# Mutations in a minibinder designed against a bacterial polyketide cyclase/dehydrase

The target was a bacterial protein, or one domain of it, from the polyketide cyclase/dehydrase and lipid transport family. The site was a largely hydrophobic helical stretch near its C-terminus, together with the neighbouring loops and strands.

Target sequence: MSVGSRAGTVVFTVRAEGPSPVARSYAYLADPRTRPEWQSSLRRIEDLRGDGEVGTTWTDVTTAGVRPRMEITEVETDRVWTEVGRWRAVRAELRMVFTPTAAGGTAVVADVRLELPGPLAPVAWGLRLVAPYAVRADLRGALRKA

The starting design was a 67-residue minibinder with three helices: MSSEELKRELAELFREIMERIDERYGMDEDIERQQRRVRREIEDMSEDVLEILLALLERALAALESE

All structures and outcomes here are computational predictions, and none was measured. Each step introduced one or two binder mutations into the best design so far and was compared with it.

## The face around target Trp125 and Tyr133

Step 1 combined Ile17→Val and Leu64→Gln. Ile17, in the first helix, had rested against target Val130, and Leu64, in the third, against target Tyr133. The pair was predicted to be severely damaging. No reliable binding arrangement emerged. Shortening one hydrophobic side chain and making another polar may have weakened a greasy interface, although their effects could not be separated.

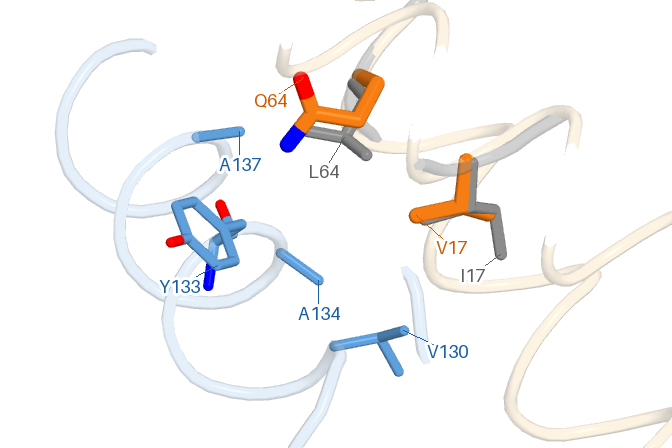
Ile17→Val and Leu64→Gln overlaid on the earlier pose near target Val130 and Tyr133, with old side chains gray, new ones orange and target residues blue. Dashes in these pictures mark polar contacts in a single prediction; a bond that most other predictions lack is treated as absent in the text.

Step 2 made Glu41→Asp in the second helix, where the glutamate lay against target Trp125. The variant came out far behind in the prediction. It could not be placed on the target with confidence. Aspartate keeps the charge but is shorter and less suited to a helix, either of which may have mattered.

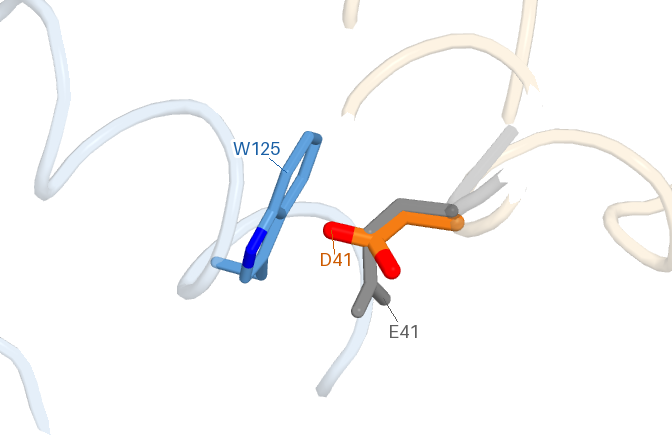
Glu41→Asp overlaid on the earlier pose beside target Trp125.

Step 3 introduced Tyr25→Asp in the first helix, replacing a ring that touched target Tyr133 and Arg136. This was predicted to be advantageous and was carried forward. Asp25 formed a salt bridge with Arg136, though the gain may have owed as much to shedding the bulky ring as to pairing charges.

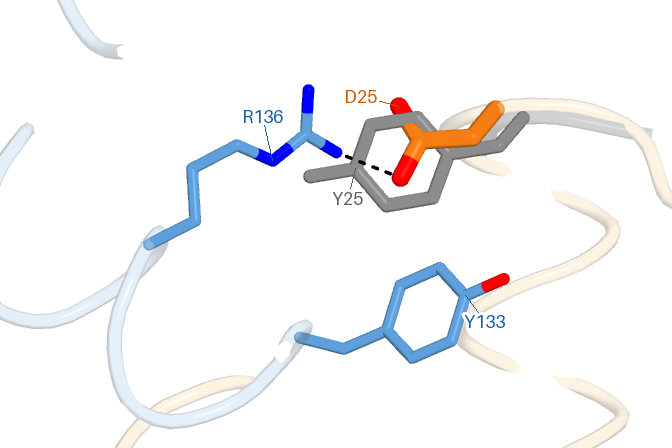
Tyr25→Asp with target Tyr133 and Arg136.

In step 4, Gln34→Leu changed a second-helix residue with no lasting target contact. It came out behind in the prediction. Leucine found no partner either, and binder Met18 and Met45 lost touch with target Leu129 and Pro122, respectively. The contacts did not reveal why.

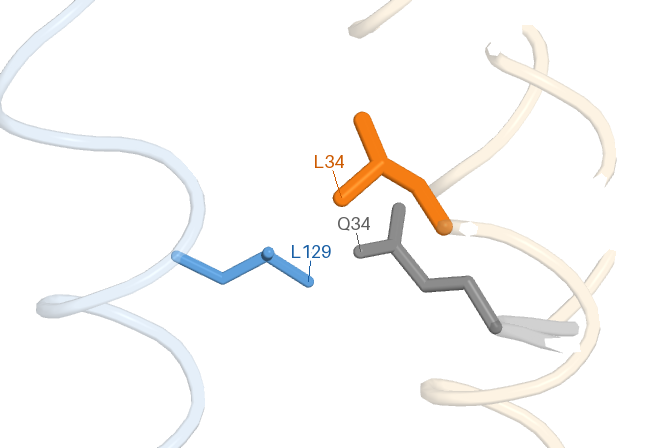
Gln34→Leu near target Leu129.

## The target loops and the flanks of the helical face

Step 5 paired Arg59→Leu with Ala60→Ile in the third helix. Arg59 had touched target Ser41 and hydrogen-bonded to the backbone of target Ser40, while Ala60 only grazed target Val130 and Ala134. The variant came out far ahead in the prediction and became the best design so far. The binder shifted, with Leu59 settling among target Ser41, Thr62, Ala64 and Val66, and Ile60 against target Val130, Ala131 and Ala134. Both probably filled space beside small, mostly nonpolar residues, but neither was tested alone.

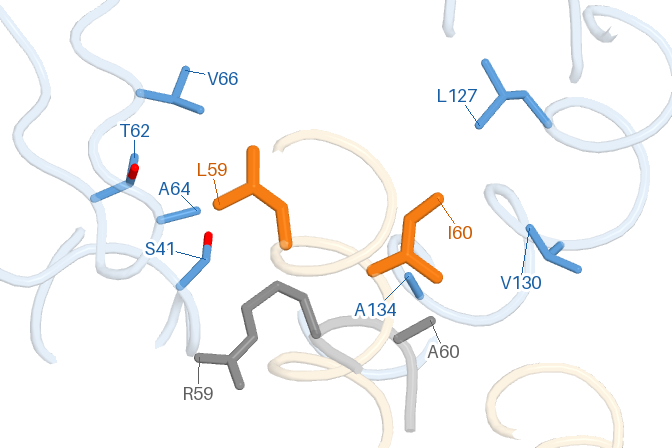
Arg59→Leu and Ala60→Ile among target Ser41, Thr62, Ala64, Val66, Val130 and Ala134.

Step 6 made Val49→Ser early in the third helix, where valine contacted target Pro119 and Leu120. The mutation was predicted to be tolerated, but brought no gain and was not kept. Serine only brushed those residues, suggesting that this contact contributed little.

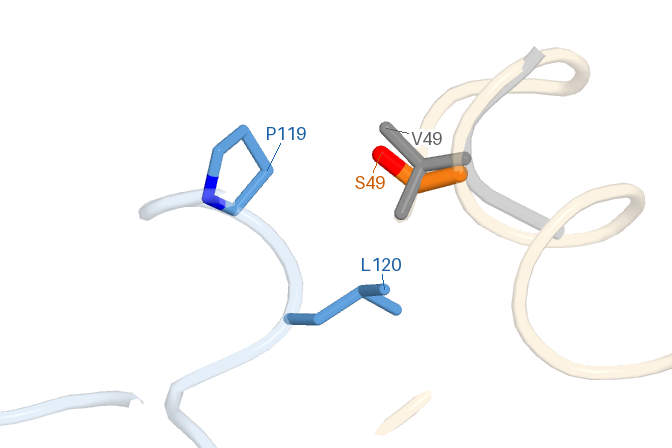
Val49→Ser beside target Pro119 and Leu120.

Step 7 tested Asp25→Thr, removing an aspartate that touched target Tyr133 and paired with target Arg136. The prediction was essentially unchanged, and Asp25 stayed. Threonine kept the Tyr133 contact without the salt bridge, so the charge pair appeared dispensable.

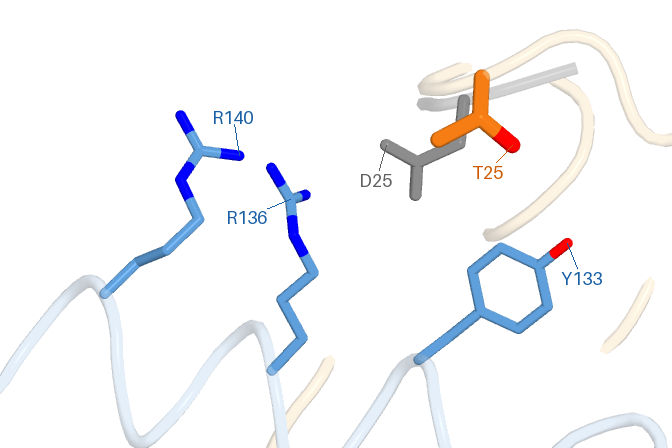
Asp25→Thr with target Tyr133, Arg136 and Arg140.

Step 8 brought Leu56→Asp and Glu58→Tyr into the third helix. Leu56 had lightly touched target Leu116, Leu120 and Leu127, and Glu58 had skimmed target Ala64. Together they were predicted to be highly damaging. Asp56 lay against Leu127, and Tyr58 made no consistent contact. A charge among leucines was a plausible cause, although the tyrosine could have contributed.

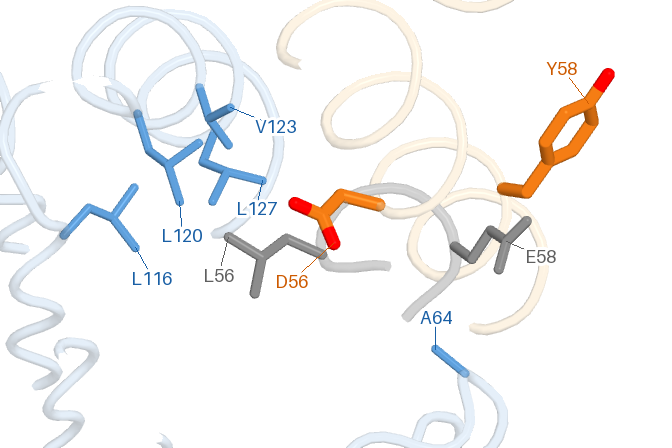
Leu56→Asp and Glu58→Tyr near target Ala64, Leu116, Leu120 and Leu127.

Step 9 combined Gln34→Arg and Leu59→Glu. Since the shift, Gln34 had touched target Trp125, while Leu59 sat among target Ser41, Thr62, Ala64 and Val66. This variant fell far behind in the prediction. Arg34 lost the tryptophan, and Glu59 retained only Ala64. A carboxylate probably suited that loop patch poorly, but either loss could have mattered.

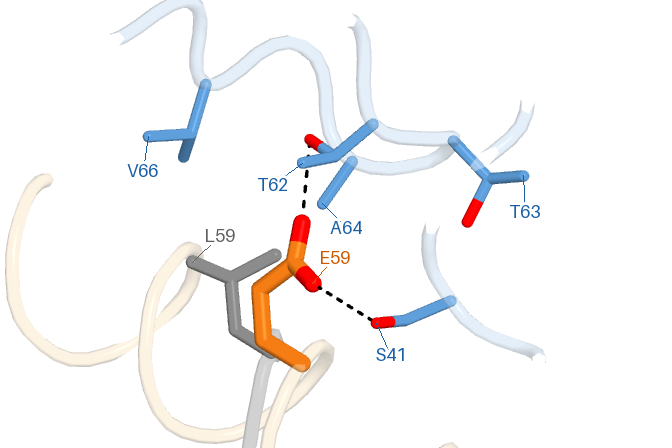
Leu59→Glu with target Ser41, Thr62, Ala64 and Val66.

## The target's helical stretch and adjacent strand

Step 10 made Ile21→Glu in the first helix and Arg37→Tyr in the second. Ile21 had contacted target Val130 and Tyr133, and Arg37 target Trp125. The prediction placed the pair far behind. Glu21 gained a salt bridge with target Arg136, and Tyr37 a hydrogen bond to Trp125, but the Val130 contact disappeared and binder Arg24 approached the like-charged target Arg140. The new polar bonds apparently could not offset these changes.

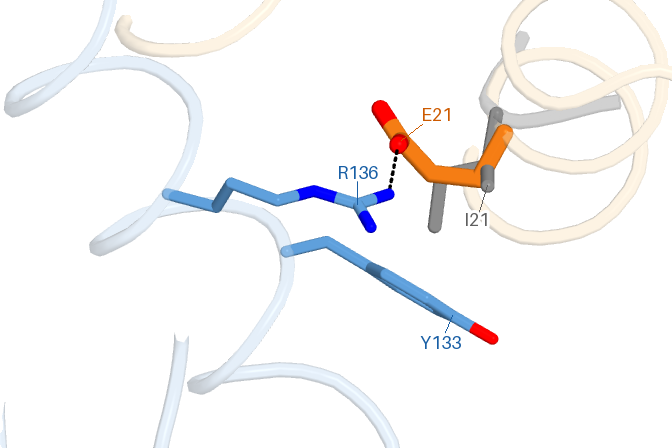
Ile21→Glu near target Tyr133 and Arg136, with the old binder overlaid on the new pose.

In step 11, Asp48→Gln and Leu57→Val altered third-helix residues that only brushed target Arg88 and Leu127, respectively. They were predicted to be strongly damaging. Gln48 grazed target Arg88 and Leu120, Val57 lost contact, and binder Phe14 and Gln34 left target Trp125. Such faint original contacts hardly explained the drop; valine may have disturbed the binder's own helix bundle.

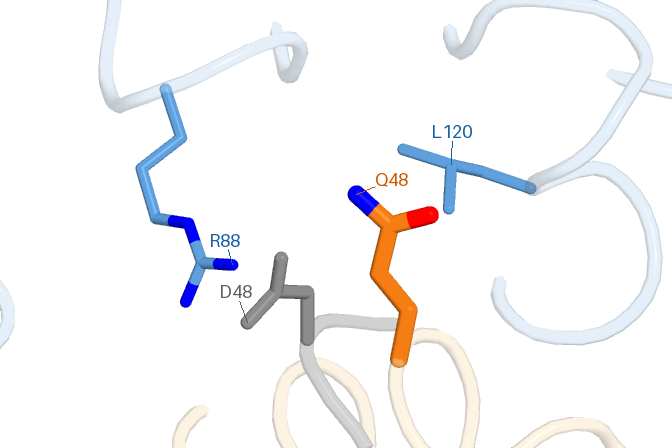
Asp48→Gln beside target Arg88 and Leu120.

Step 12 introduced Ala63→Val late in the third helix, where alanine sat against target Ala134. It came out far behind in the prediction. Valine also reached target Asp138, while contacts with target Pro119 and Leu120 were lost at the helix's other end. The branched side chain was probably too large for this close approach and displaced the helix.

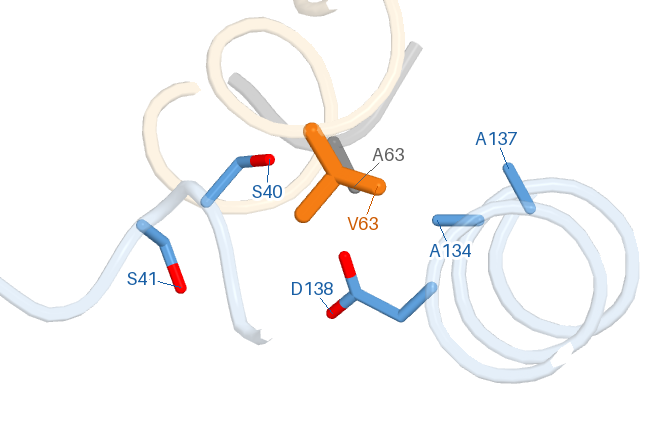
Ala63→Val near target Ser40, Ser41, Ala134 and Asp138.

## The binder's tail and the surrounding contacts

Step 13 made Glu67→Asp at the binder's C-terminus, which had only fleeting contact with target Arg144. The change was predicted to be neutral and was not retained. Asp67 formed a salt bridge with Arg144, but an exposed pair on a flexible tail probably added little.

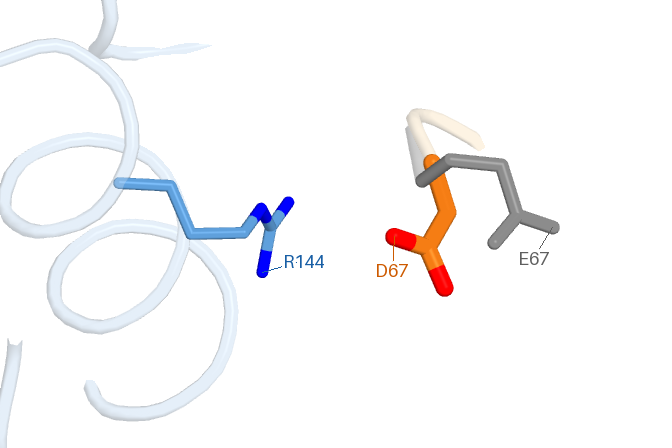
Glu67→Asp beside target Arg144.

Step 14 tested Ser66→Asn, replacing a tail residue hydrogen-bonded to target Ser40. The variant came out level in the prediction, and serine stayed. Asparagine touched Ser40 without that bond, which therefore seemed inessential.

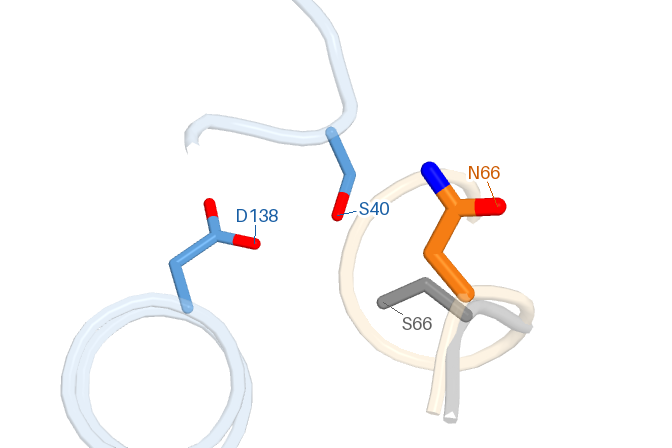
Ser66→Asn with target Ser40 and Asp138.

Step 15 paired Glu41→Asn with Leu59→Ile. Glu41 by then touched target Pro122, and Leu59 occupied the loop patch around target Ala64. The combination was predicted to be damaging. Asn41 contacted target Trp125 instead, while Ile59 kept all of leucine's partners. Shortening residue 41 may have been costly, as in step 2, though isoleucine's different branching could also have fitted less well.

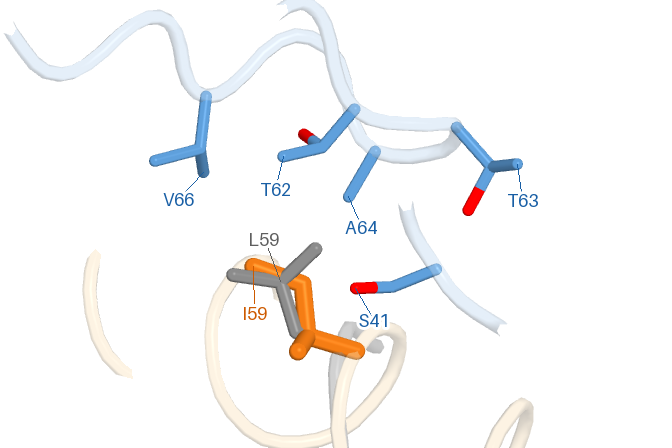
Leu59→Ile among target Ser41, Thr62, Ala64 and Val66.

Step 16 combined Leu59→Ser and Ser66→Ala, changing the residue in the loop patch and the one bonded to target Ser40. This design finished far behind in the prediction. Ser59 merely grazed target Ser41, and Ala66 made no lasting contact. Because the Ser40 bond had been dispensable in step 14, emptying the patch was the likelier cause.

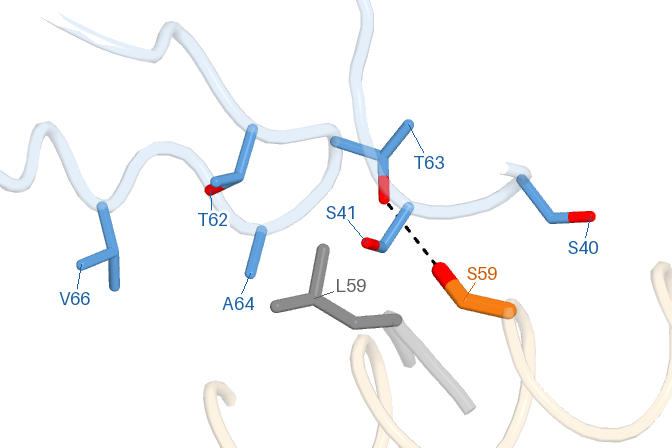
Leu59→Ser near target Ser40, Ser41, Thr62, Ala64 and Val66.

Step 17 made Asp25→Gly, deleting the side chain that met target Tyr133 and Arg136. It was predicted to be tolerated, without any gain, and was not kept. Glycine made no stable contact, while binder Glu67 paired with target Arg140. Along with the threonine result, this suggested that step 3 had helped mainly by removing tyrosine.

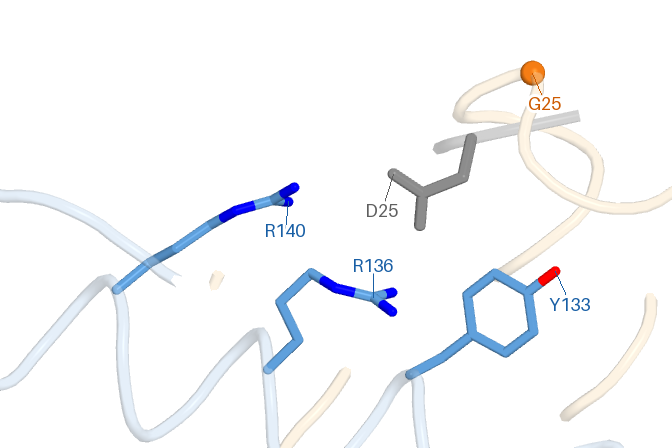
Asp25→Gly with target Tyr133, Arg136 and Arg140.

## The complete interface

The best design overall carried Tyr25→Asp, Arg59→Leu and Ala60→Ile. It came out far ahead of the starting design in the prediction, with a confidently modelled interface.

Final sequence: MSSEELKRELAELFREIMERIDERDGMDEDIERQQRRVRREIEDMSEDVLEILLALLELILAALESE

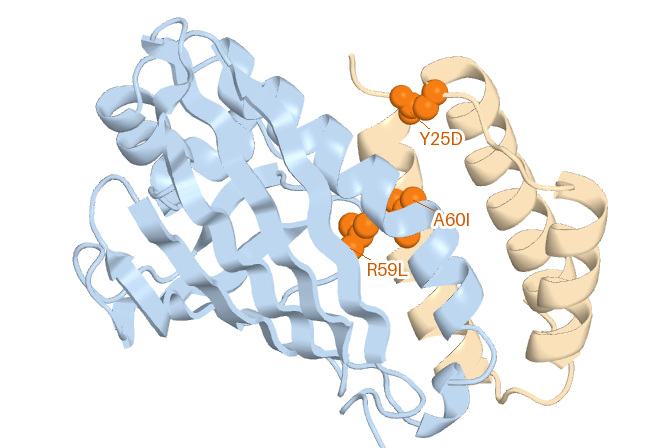
The final complex, with the target pale blue, the binder pale orange and the side chains that differ from the start as orange spheres.

The predictions favored broad hydrophobic coverage of the target's helical stretch. Binder Phe14, Ile17, Ile21, Ile60 and Leu64 covered the face from target Trp125 to Ala134, while binder Met45, Ile52 and Leu53 gathered around target Leu120. The largest gain came from leucine at binder position 59, in the patch formed by target Ser41, Thr62, Ala64 and Val66, together with isoleucine at 60 against target Val130, Ala131 and Ala134.

Single mutations favored a small alanine at binder position 63 opposite target Ala134, glutamate over aspartate at 41, glutamine over leucine at 34, and a small residue over tyrosine at 25. Binder positions 49, 66 and 67 tolerated the substitutions tried, and salt bridges with target Arg136 or Arg144 offered little predicted benefit. The predictions argued against extra bulk at binder position 63 and, on the less certain evidence of paired mutations, against charged or polar side chains at 21, 56, 59 and 64.